Biochemist: The target is an antirestriction protein from Aeromonas, possibly one domain of it: MDALIAGLVIDSKRMDMMPKYFGRWMMKTEGNIYGWMKEICASYSGGYWDMWEVSNGAFFMVPPLKKEGYTLSINGNGFEGVLTAHATGVVACLFAYYYMWEMTDDDLFVRLYHALREYALTLEEHSLIFSALD

Our starting minibinder has 66 residues: PTFFRFEDVPDENYEELYERFDELLEEMEEKLDELEEEGGELDQEALRDIYEEFVERVNEIIEELQ

Predicted complex (target, then binder):
């Protein structure tokens, strides 16, 4: 079992990330990540998201650091909880990747979804993350 | 040269911002569709060029609505 290494994408590489991971779906996926953030967090007001790559091939984005965290409210399963920006980004991306798979039937979203779930299991907040997804 | 700083747009312009973003997204998706239909391969260079144009045009919308 290999350790997963997550790395913050430096500014000079950001323009390469969406084409690299999402191919032709690069623009729609980005829009859906922001859309899911608005859906799950009523207080979300935008901002500059960080991009992260994981050694197993996962990719995700993280909303601006917020010391008190993000209060998520998810209508589908009744989840309410406070997560860090990092964990919130993982949740938003997992919702977006599943939605994109449903809409496109493109297997790249299956691979990205599963890789990101694998990464999520390594986080201290894994229980909160998977409760939000349930 | 930063991505999508939607918070720079006044609240009264958010509805217009999202409308213009959606219109741009539809236009740029048509551009991708045409490239694929012409037999072009969507390699990383082609995708990067399209994505760069998308980012530039989103930032222009944000600037206009500030």
């Amino acid at each position: 079992m290999d350790a997963l290494i997550a790395g913050l994408v430096i500014d000079s590489k950001r323009m390469d990330m969406m084409p690299k991971y999402f191919g032709r779906w690069m623009m729609k996926t980005e829009g859906n990540i922001y859309g899911w953030m608005k859906e799950i967090c009523a207080s979300y007001s935008g901002g500059y998201w960080d991009m992260w790559e994981v050694s197993n091939g996962a990719f995700f984005m993280v909303p601006p650091l917020k010391k008190e965290g993000y209060t998520l409210s998810i209508n589908g399963n009744g989840f309410e909880g406070v997560l860090t920006a990092h964990a919130t980004g993982v949740v938003a991306c997992l919702f977006a990747y599943y939605y994109m798979w449903e809409m496109t039937d493109d297997d790249l979203f299956v691979r990205l979804y599963h890789a990101l779930r694998e990464y999520a299991l390594t986080l201290e907040e894994h229980s909160l993350i998977f409760s939000a997804l349930d | 040269p930063t991505f999508f700083r939607f918070e720079d747009v006044p609240d009264e312009n958010y509805e217009e911002l999202y409308e213009r973003f959606d219109e741009l997204l539809e236009e740029m998706e048509e551009k991708l569709d045409e490239l694929e239909e012409e037999g072009g391969e969507l390699d990383q260079e082609a995708l990067r060029d399209i994505y760069e144009e998308f980012v530039e045009r989103v930032n222009e919308i944000i600037e206009e609505l500030q």

What is the site like?

Structural biologist: It is largely helical. The target's Met15, Met26, Met27 and Tyr34 offer nonpolar surface among charged residues such as Arg24, Lys28 and Glu30. The binder meets them with two helices and its N-terminal loop. All structures and binding effects here are computed, not measured.

Biochemist: The first step mutates the binder with Glu29Arg + Leu47Phe + Val55Leu. Originally these touch target Arg24/Lys28, Gly23/Met26 and Met15, respectively. What happens?

Structural biologist: Predicted affinity falls sharply. Phe47 adds contacts, but Arg29 loses the salt bridge to target Arg24, and positive charge probably suits that basic patch poorly.

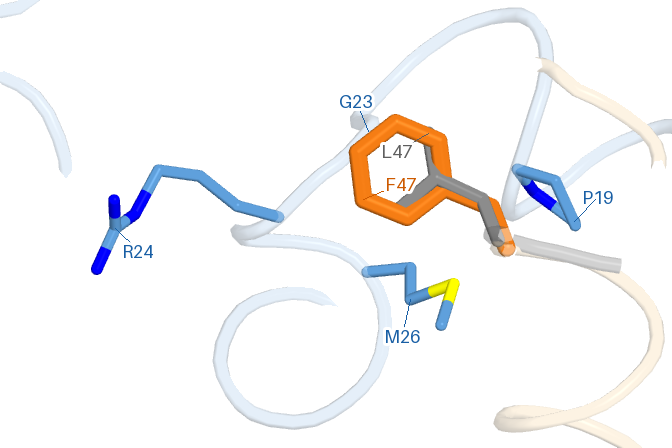
Binder Leu47Phe, old side chain gray and new orange, with target Pro19, Gly23, Arg24 and Met26 in blue. Here and below, any dashes link polar atoms that lie close in one sampled model; the discussion ignores those that don't recur across predictions.

Biochemist: And Glu7Asp + Phe21Met + Ile50Val? Glu7 grazes a target loop, Phe21 meets target Gly31, and Ile50 target Met26 and Met27.

Structural biologist: The modelled interface improves, making this the best design so far and the base for further mutations. Val50 keeps both methionines, Met21 loses steady contact, and binder Tyr18 gains a hydrogen bond to target Lys38. No single cause stands out.

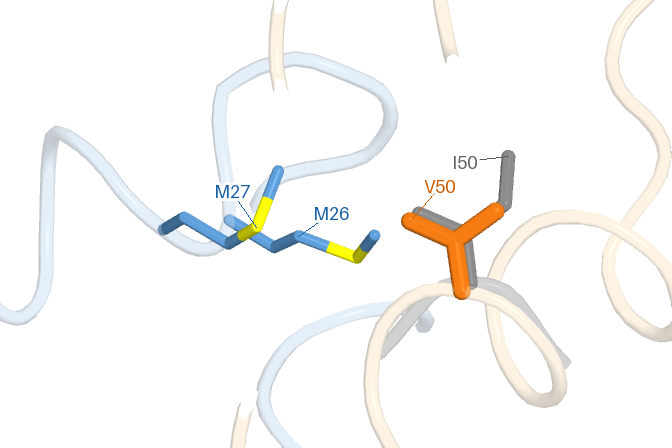
Binder Ile50Val beside target Met26 and Met27.

Biochemist: What about Pro1Asn + Leu25Phe + Val50Leu? These rest on target Tyr48, Met27/Lys28 and Met26/Met27.

Structural biologist: It is predicted to bind more weakly. Asn1 loses target Tyr48, while Phe25 keeps only target Met27 and Leu50 only Met26. The larger side chains may fit less snugly.

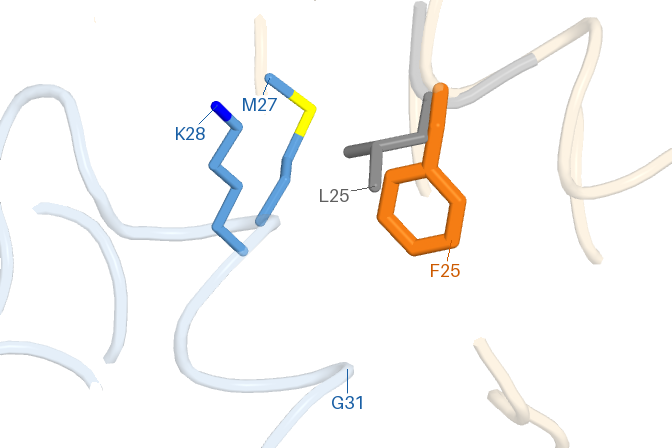
Binder Leu25Phe near target Met27, Lys28 and Gly31.

Biochemist: Leu25Ile + Gln44Met + Arg48Tyr? Leu25 touches target Met27 and Lys28; in helix 2, Gln44 hydrogen-bonds to the target backbone and Arg48 pairs with target Asp16.

Structural biologist: Predicted affinity holds level, so these are not kept. Ile25 retains both partners, while Met44 and Tyr48 lean on target Pro19, perhaps compensating for the lost polar bonds.

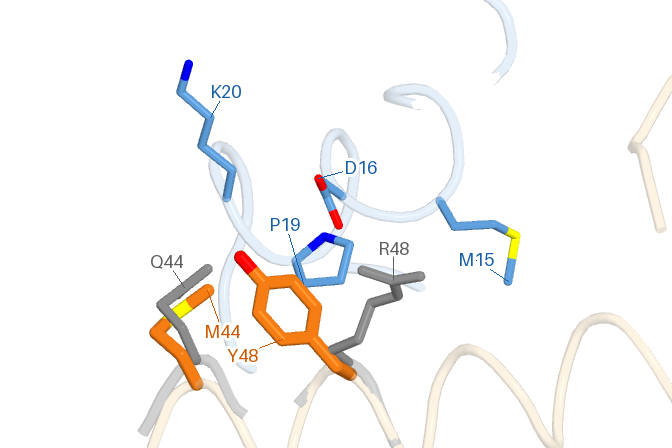
Binder Arg48Tyr + Gln44Met with target Met15, Asp16, Pro19 and Lys20.

Biochemist: Take Met28Ile + Glu29Trp + Leu42Glu. Met28 contacts target Met27, and Glu29 pairs with target Arg24, which Leu42 grazes.

Structural biologist: The modelled interface deteriorates badly. Trp29 lies against target Arg24, Trp25 and Lys28, but the salt bridge goes, and binder Leu25 and Leu32 lose contacts. Its bulk may disturb helix 1's seating.

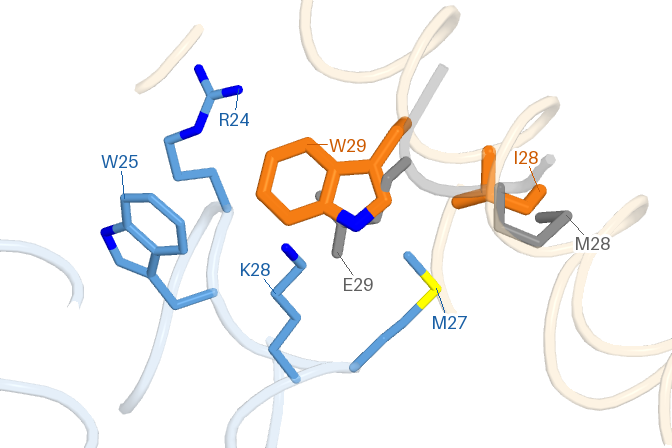
Binder Glu29Trp + Met28Ile with target Arg24, Trp25, Met27 and Lys28.

Biochemist: How about Phe4Leu + Glu36Trp + Leu47Tyr? Phe4 touches target Tyr34, Glu36 pairs with target Arg24, and Leu47 covers target Gly23 and Met26.

Structural biologist: They are expected to reduce affinity greatly. Leu4 and Tyr47 gain contacts, but Trp36 touches target Arg24 without balancing its charge. That may be costly, as may another ring at binder position 47.

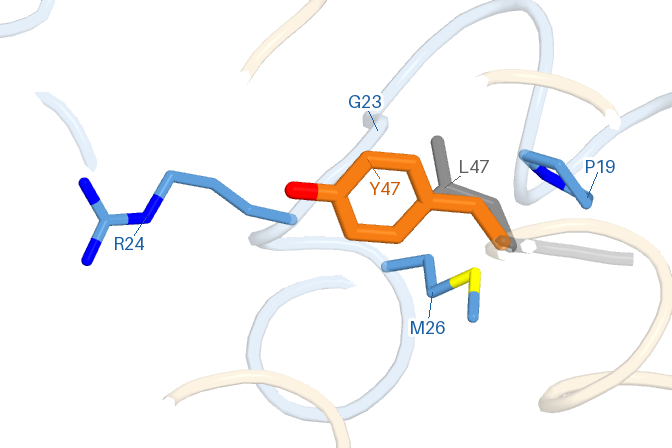
Binder Leu47Tyr beside target Pro19, Gly23, Arg24 and Met26.

Biochemist: Met21Tyr + Gln44Phe + Phe54His? Met21 lacks a steady partner, Gln44 bonds to the backbone of target Pro19 and Lys20, and Phe54 meets target Met27.

Structural biologist: Predicted affinity rises, and all three carry forward. Tyr21 reaches target Gly31, Phe44 spreads over target Asp16, Pro19 and Lys20, and His54 keeps its predecessor's contact. Glycine plausibly leaves room for a ring, though no mutation can take sole credit.

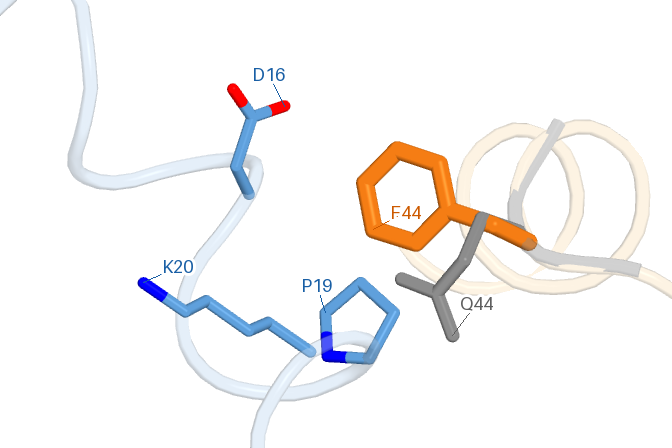
Binder Gln44Phe with target Asp16, Pro19 and Lys20.

Biochemist: What of Thr2Met + Met28Ile + Leu32Arg? Thr2's backbone hydrogen-bonds to target Arg14 and Tyr34; the others touch target Met27 and Arg24.

Structural biologist: The modelled interface deteriorates. Met2 loses those bonds. Arg32 bonds to target Arg24's backbone but brings like charges together, possibly explaining why binder Glu29's salt bridge shifts to target Lys28.

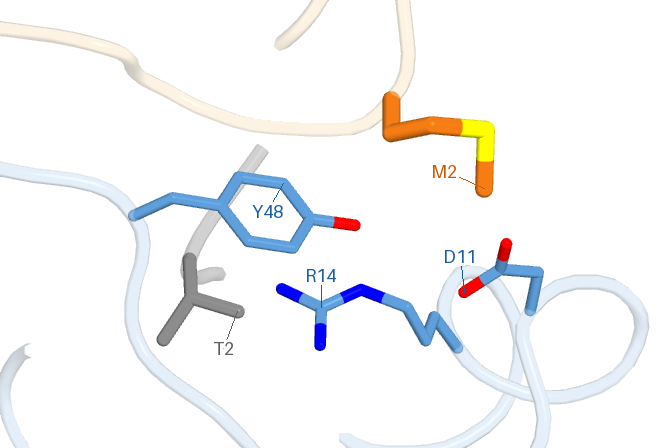
Binder Thr2Met near target Asp11, Arg14 and Tyr48, with the old binder laid onto the new pose.

Biochemist: And Tyr14Lys + Leu25Ile + Glu29Met, all in helix 1? Tyr14 bonds to target Ser45 and Gly46, Leu25 touches target Met27, and Glu29 pairs with target Arg24.

Structural biologist: This is predicted to bind more tightly and becomes the best design so far. Lys14 keeps the Ser45 bond, Ile25 adds target Lys28, and Met29 lies on target Trp25 and Lys28. Binder Glu26 now pairs with that lysine. Flexible packing and the new salt bridge may outweigh the one lost.

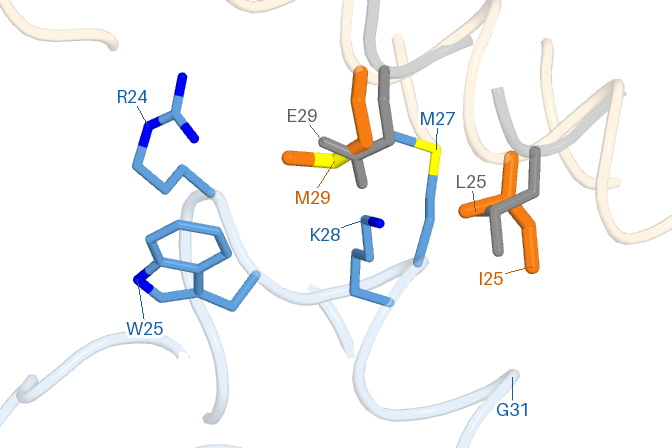
Binder Glu29Met + Leu25Ile with target Arg24, Trp25, Met27 and Lys28.

Biochemist: Phe3Trp + Ile25Arg + Glu36Pro? These currently meet target Arg14/Met15/Met51, Met27/Lys28 and Arg24.

Structural biologist: Predicted affinity falls. Trp3 keeps only target Met51, Arg25 shifts to target Gly31, and Pro36 loses the salt bridge. Proline may also unsettle the helix.

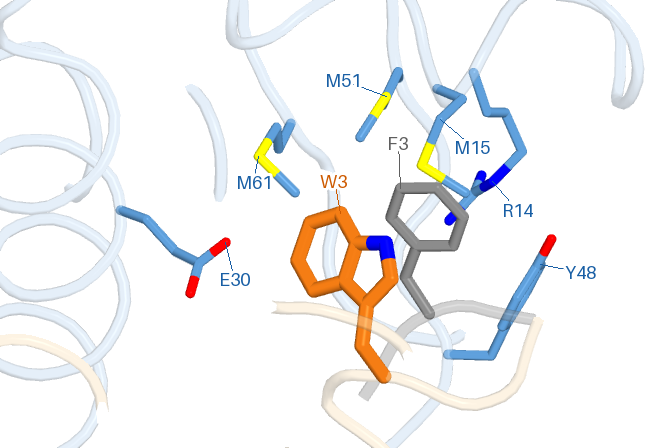
Binder Phe3Trp near target Arg14, Met15 and Met51.

Biochemist: Consider Phe3Asn + Phe44Gln + Val50Leu, where the old residues cover target Arg14/Met15/Met51, Asp16/Pro19/Lys20 and Met26/Met27.

Structural biologist: Expected affinity is about the same, so nothing is adopted. Asn3 hydrogen-bonds to target Arg14 and Trp49, Gln44 regains its backbone bonds, and Leu50 only brushes target Met26. Polar bonds seem able to replace ring packing here.

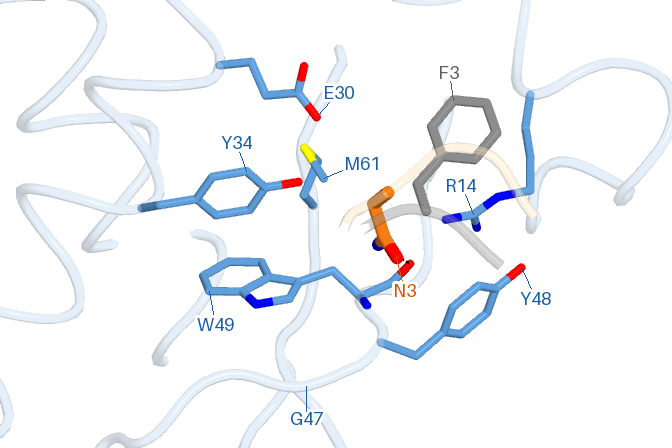
Binder Phe3Asn near target Arg14, Tyr48 and Trp49.

Biochemist: Thr2Lys + Phe4Ile + Ala46Gln? Thr2 touches target Tyr48, Phe4 target Glu30 and Tyr34, and Ala46 nothing consistently.

Structural biologist: Predicted binding hardly moves, and the best design so far stands. Lys2 loses contact and Ile4 keeps target Tyr34. New hydrogen bonds from binder Tyr21 and His54 to target Glu30 may offset the losses.

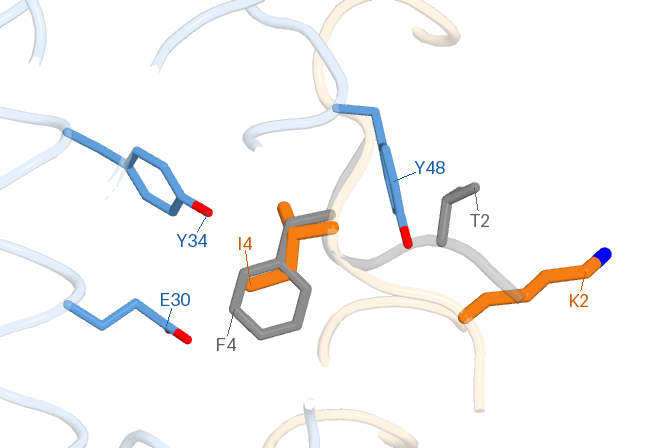
Binder Phe4Ile + Thr2Lys with target Glu30, Tyr34 and Tyr48.

Biochemist: How does Phe6Val + Tyr18Phe + Ile25Met fare? Their present partners are target Tyr34, Lys38 and Met27/Lys28.

Structural biologist: It is expected to reduce affinity. Phe18 and Met25 keep their partners, but Val6 leaves target Tyr34, and binder Phe3 and Phe4 shed contacts, suggesting a loosened loop.

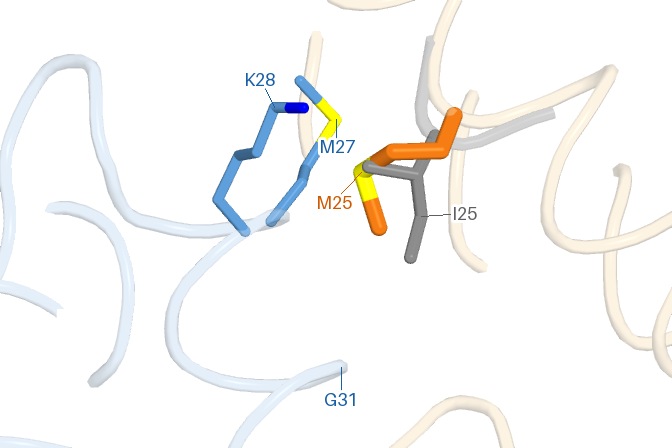
Binder Ile25Met beside target Met27, Lys28 and Gly31.

Biochemist: Met28Leu + Val50Leu + Glu52Leu? These sit against target Met27, Met26/Met27 and Met15.

Structural biologist: Modelled affinity is essentially unchanged, and the mutations are set aside. The leucines keep the same partners, perhaps because flexible methionines accommodate them.

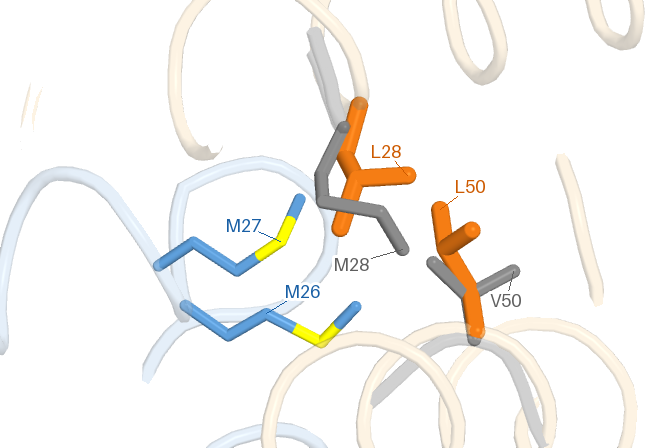
Binder Val50Leu + Met28Leu with target Met26 and Met27.

Biochemist: And Arg5Ile + Asp7Ser + Tyr21Arg? The old side chains contact target Tyr48, Gly46/Gly47 and Gly31/Tyr34.

Structural biologist: That variant is predicted to bind more weakly. Ile5 moves to target Tyr34, while Ser7 and Arg21 only skim the surface, so thinner packing is a plausible cause.

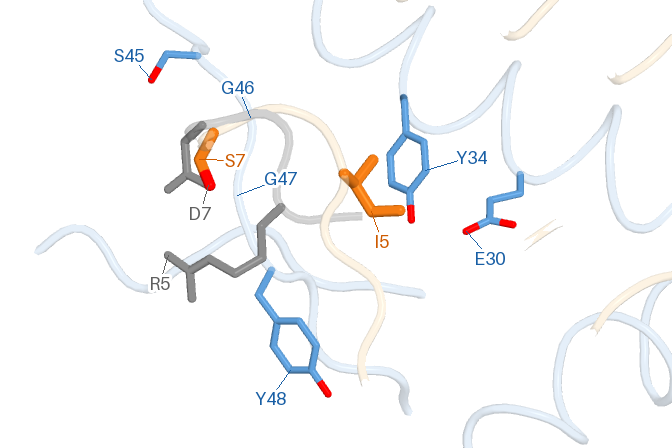
Binder Asp7Ser + Arg5Ile near target Tyr34, Gly46, Gly47 and Tyr48.

Biochemist: What about Arg5Thr + Glu36Lys + Tyr51Ile? Arg5 touches target Tyr48, Glu36 pairs with target Arg24, and Tyr51 nestles among target methionines, hydrogen-bonding to target Glu30.

Structural biologist: Predicted affinity falls steeply. The binder cannot be placed reliably, so its new contacts are unknown. Charge reversal beside target Arg24 and loss of the tyrosine are both suspects.

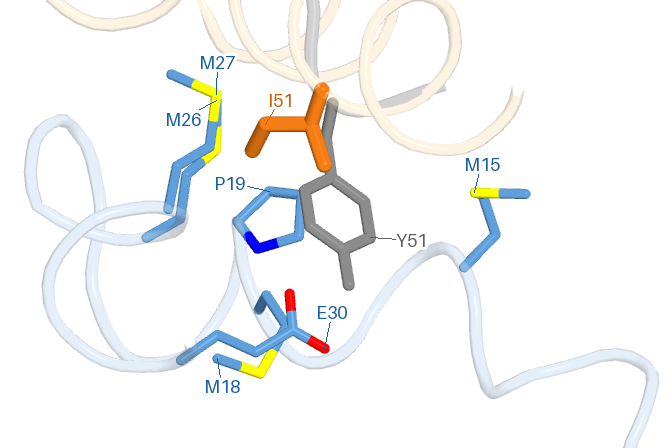
Binder Tyr51Ile, laid onto the earlier design's pose, near target Met15, Met18, Met26 and Glu30.

Biochemist: Which design is best overall?

Structural biologist: The one combining Glu7Asp + Tyr14Lys + Phe21Tyr + Leu25Ile + Glu29Met + Gln44Phe + Ile50Val + Phe54His. Its interface is confidently modelled, and it is predicted to bind far more tightly than the start: PTFFRFDDVPDENKEELYERYDELIEEMMEKLDELEEEGGELDFEALRDVYEEHVERVNEIIEELQ

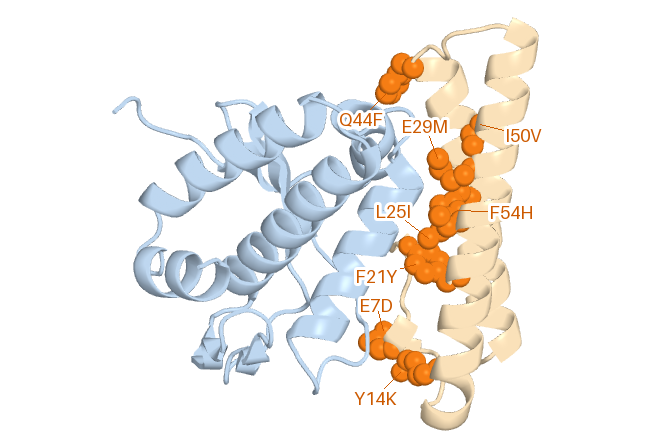
The final complex, target pale blue and binder pale orange, with side chains that differ from the start as orange spheres.

Biochemist: So what does this target want from a binder?

Structural biologist: Mutations come in groups, so these are inferences. The predictions favor covering the target's methionines with binder Tyr51 and moderate nonpolar side chains at 25, 28, 32, 47 and 50. They favor acidic binder residues at 33 and 36 facing target Arg24 and at 26 facing target Lys28, with binder Met29 alongside. Rings at binder positions 6 and 21 suit the area around target Tyr34, while 3 and 44 appear to accept either phenylalanine or an amide. They disfavor rings at binder position 47, arginine or large aromatics at 25 and 29, arginine at 21 or 32, and giving up Glu36 or Tyr51.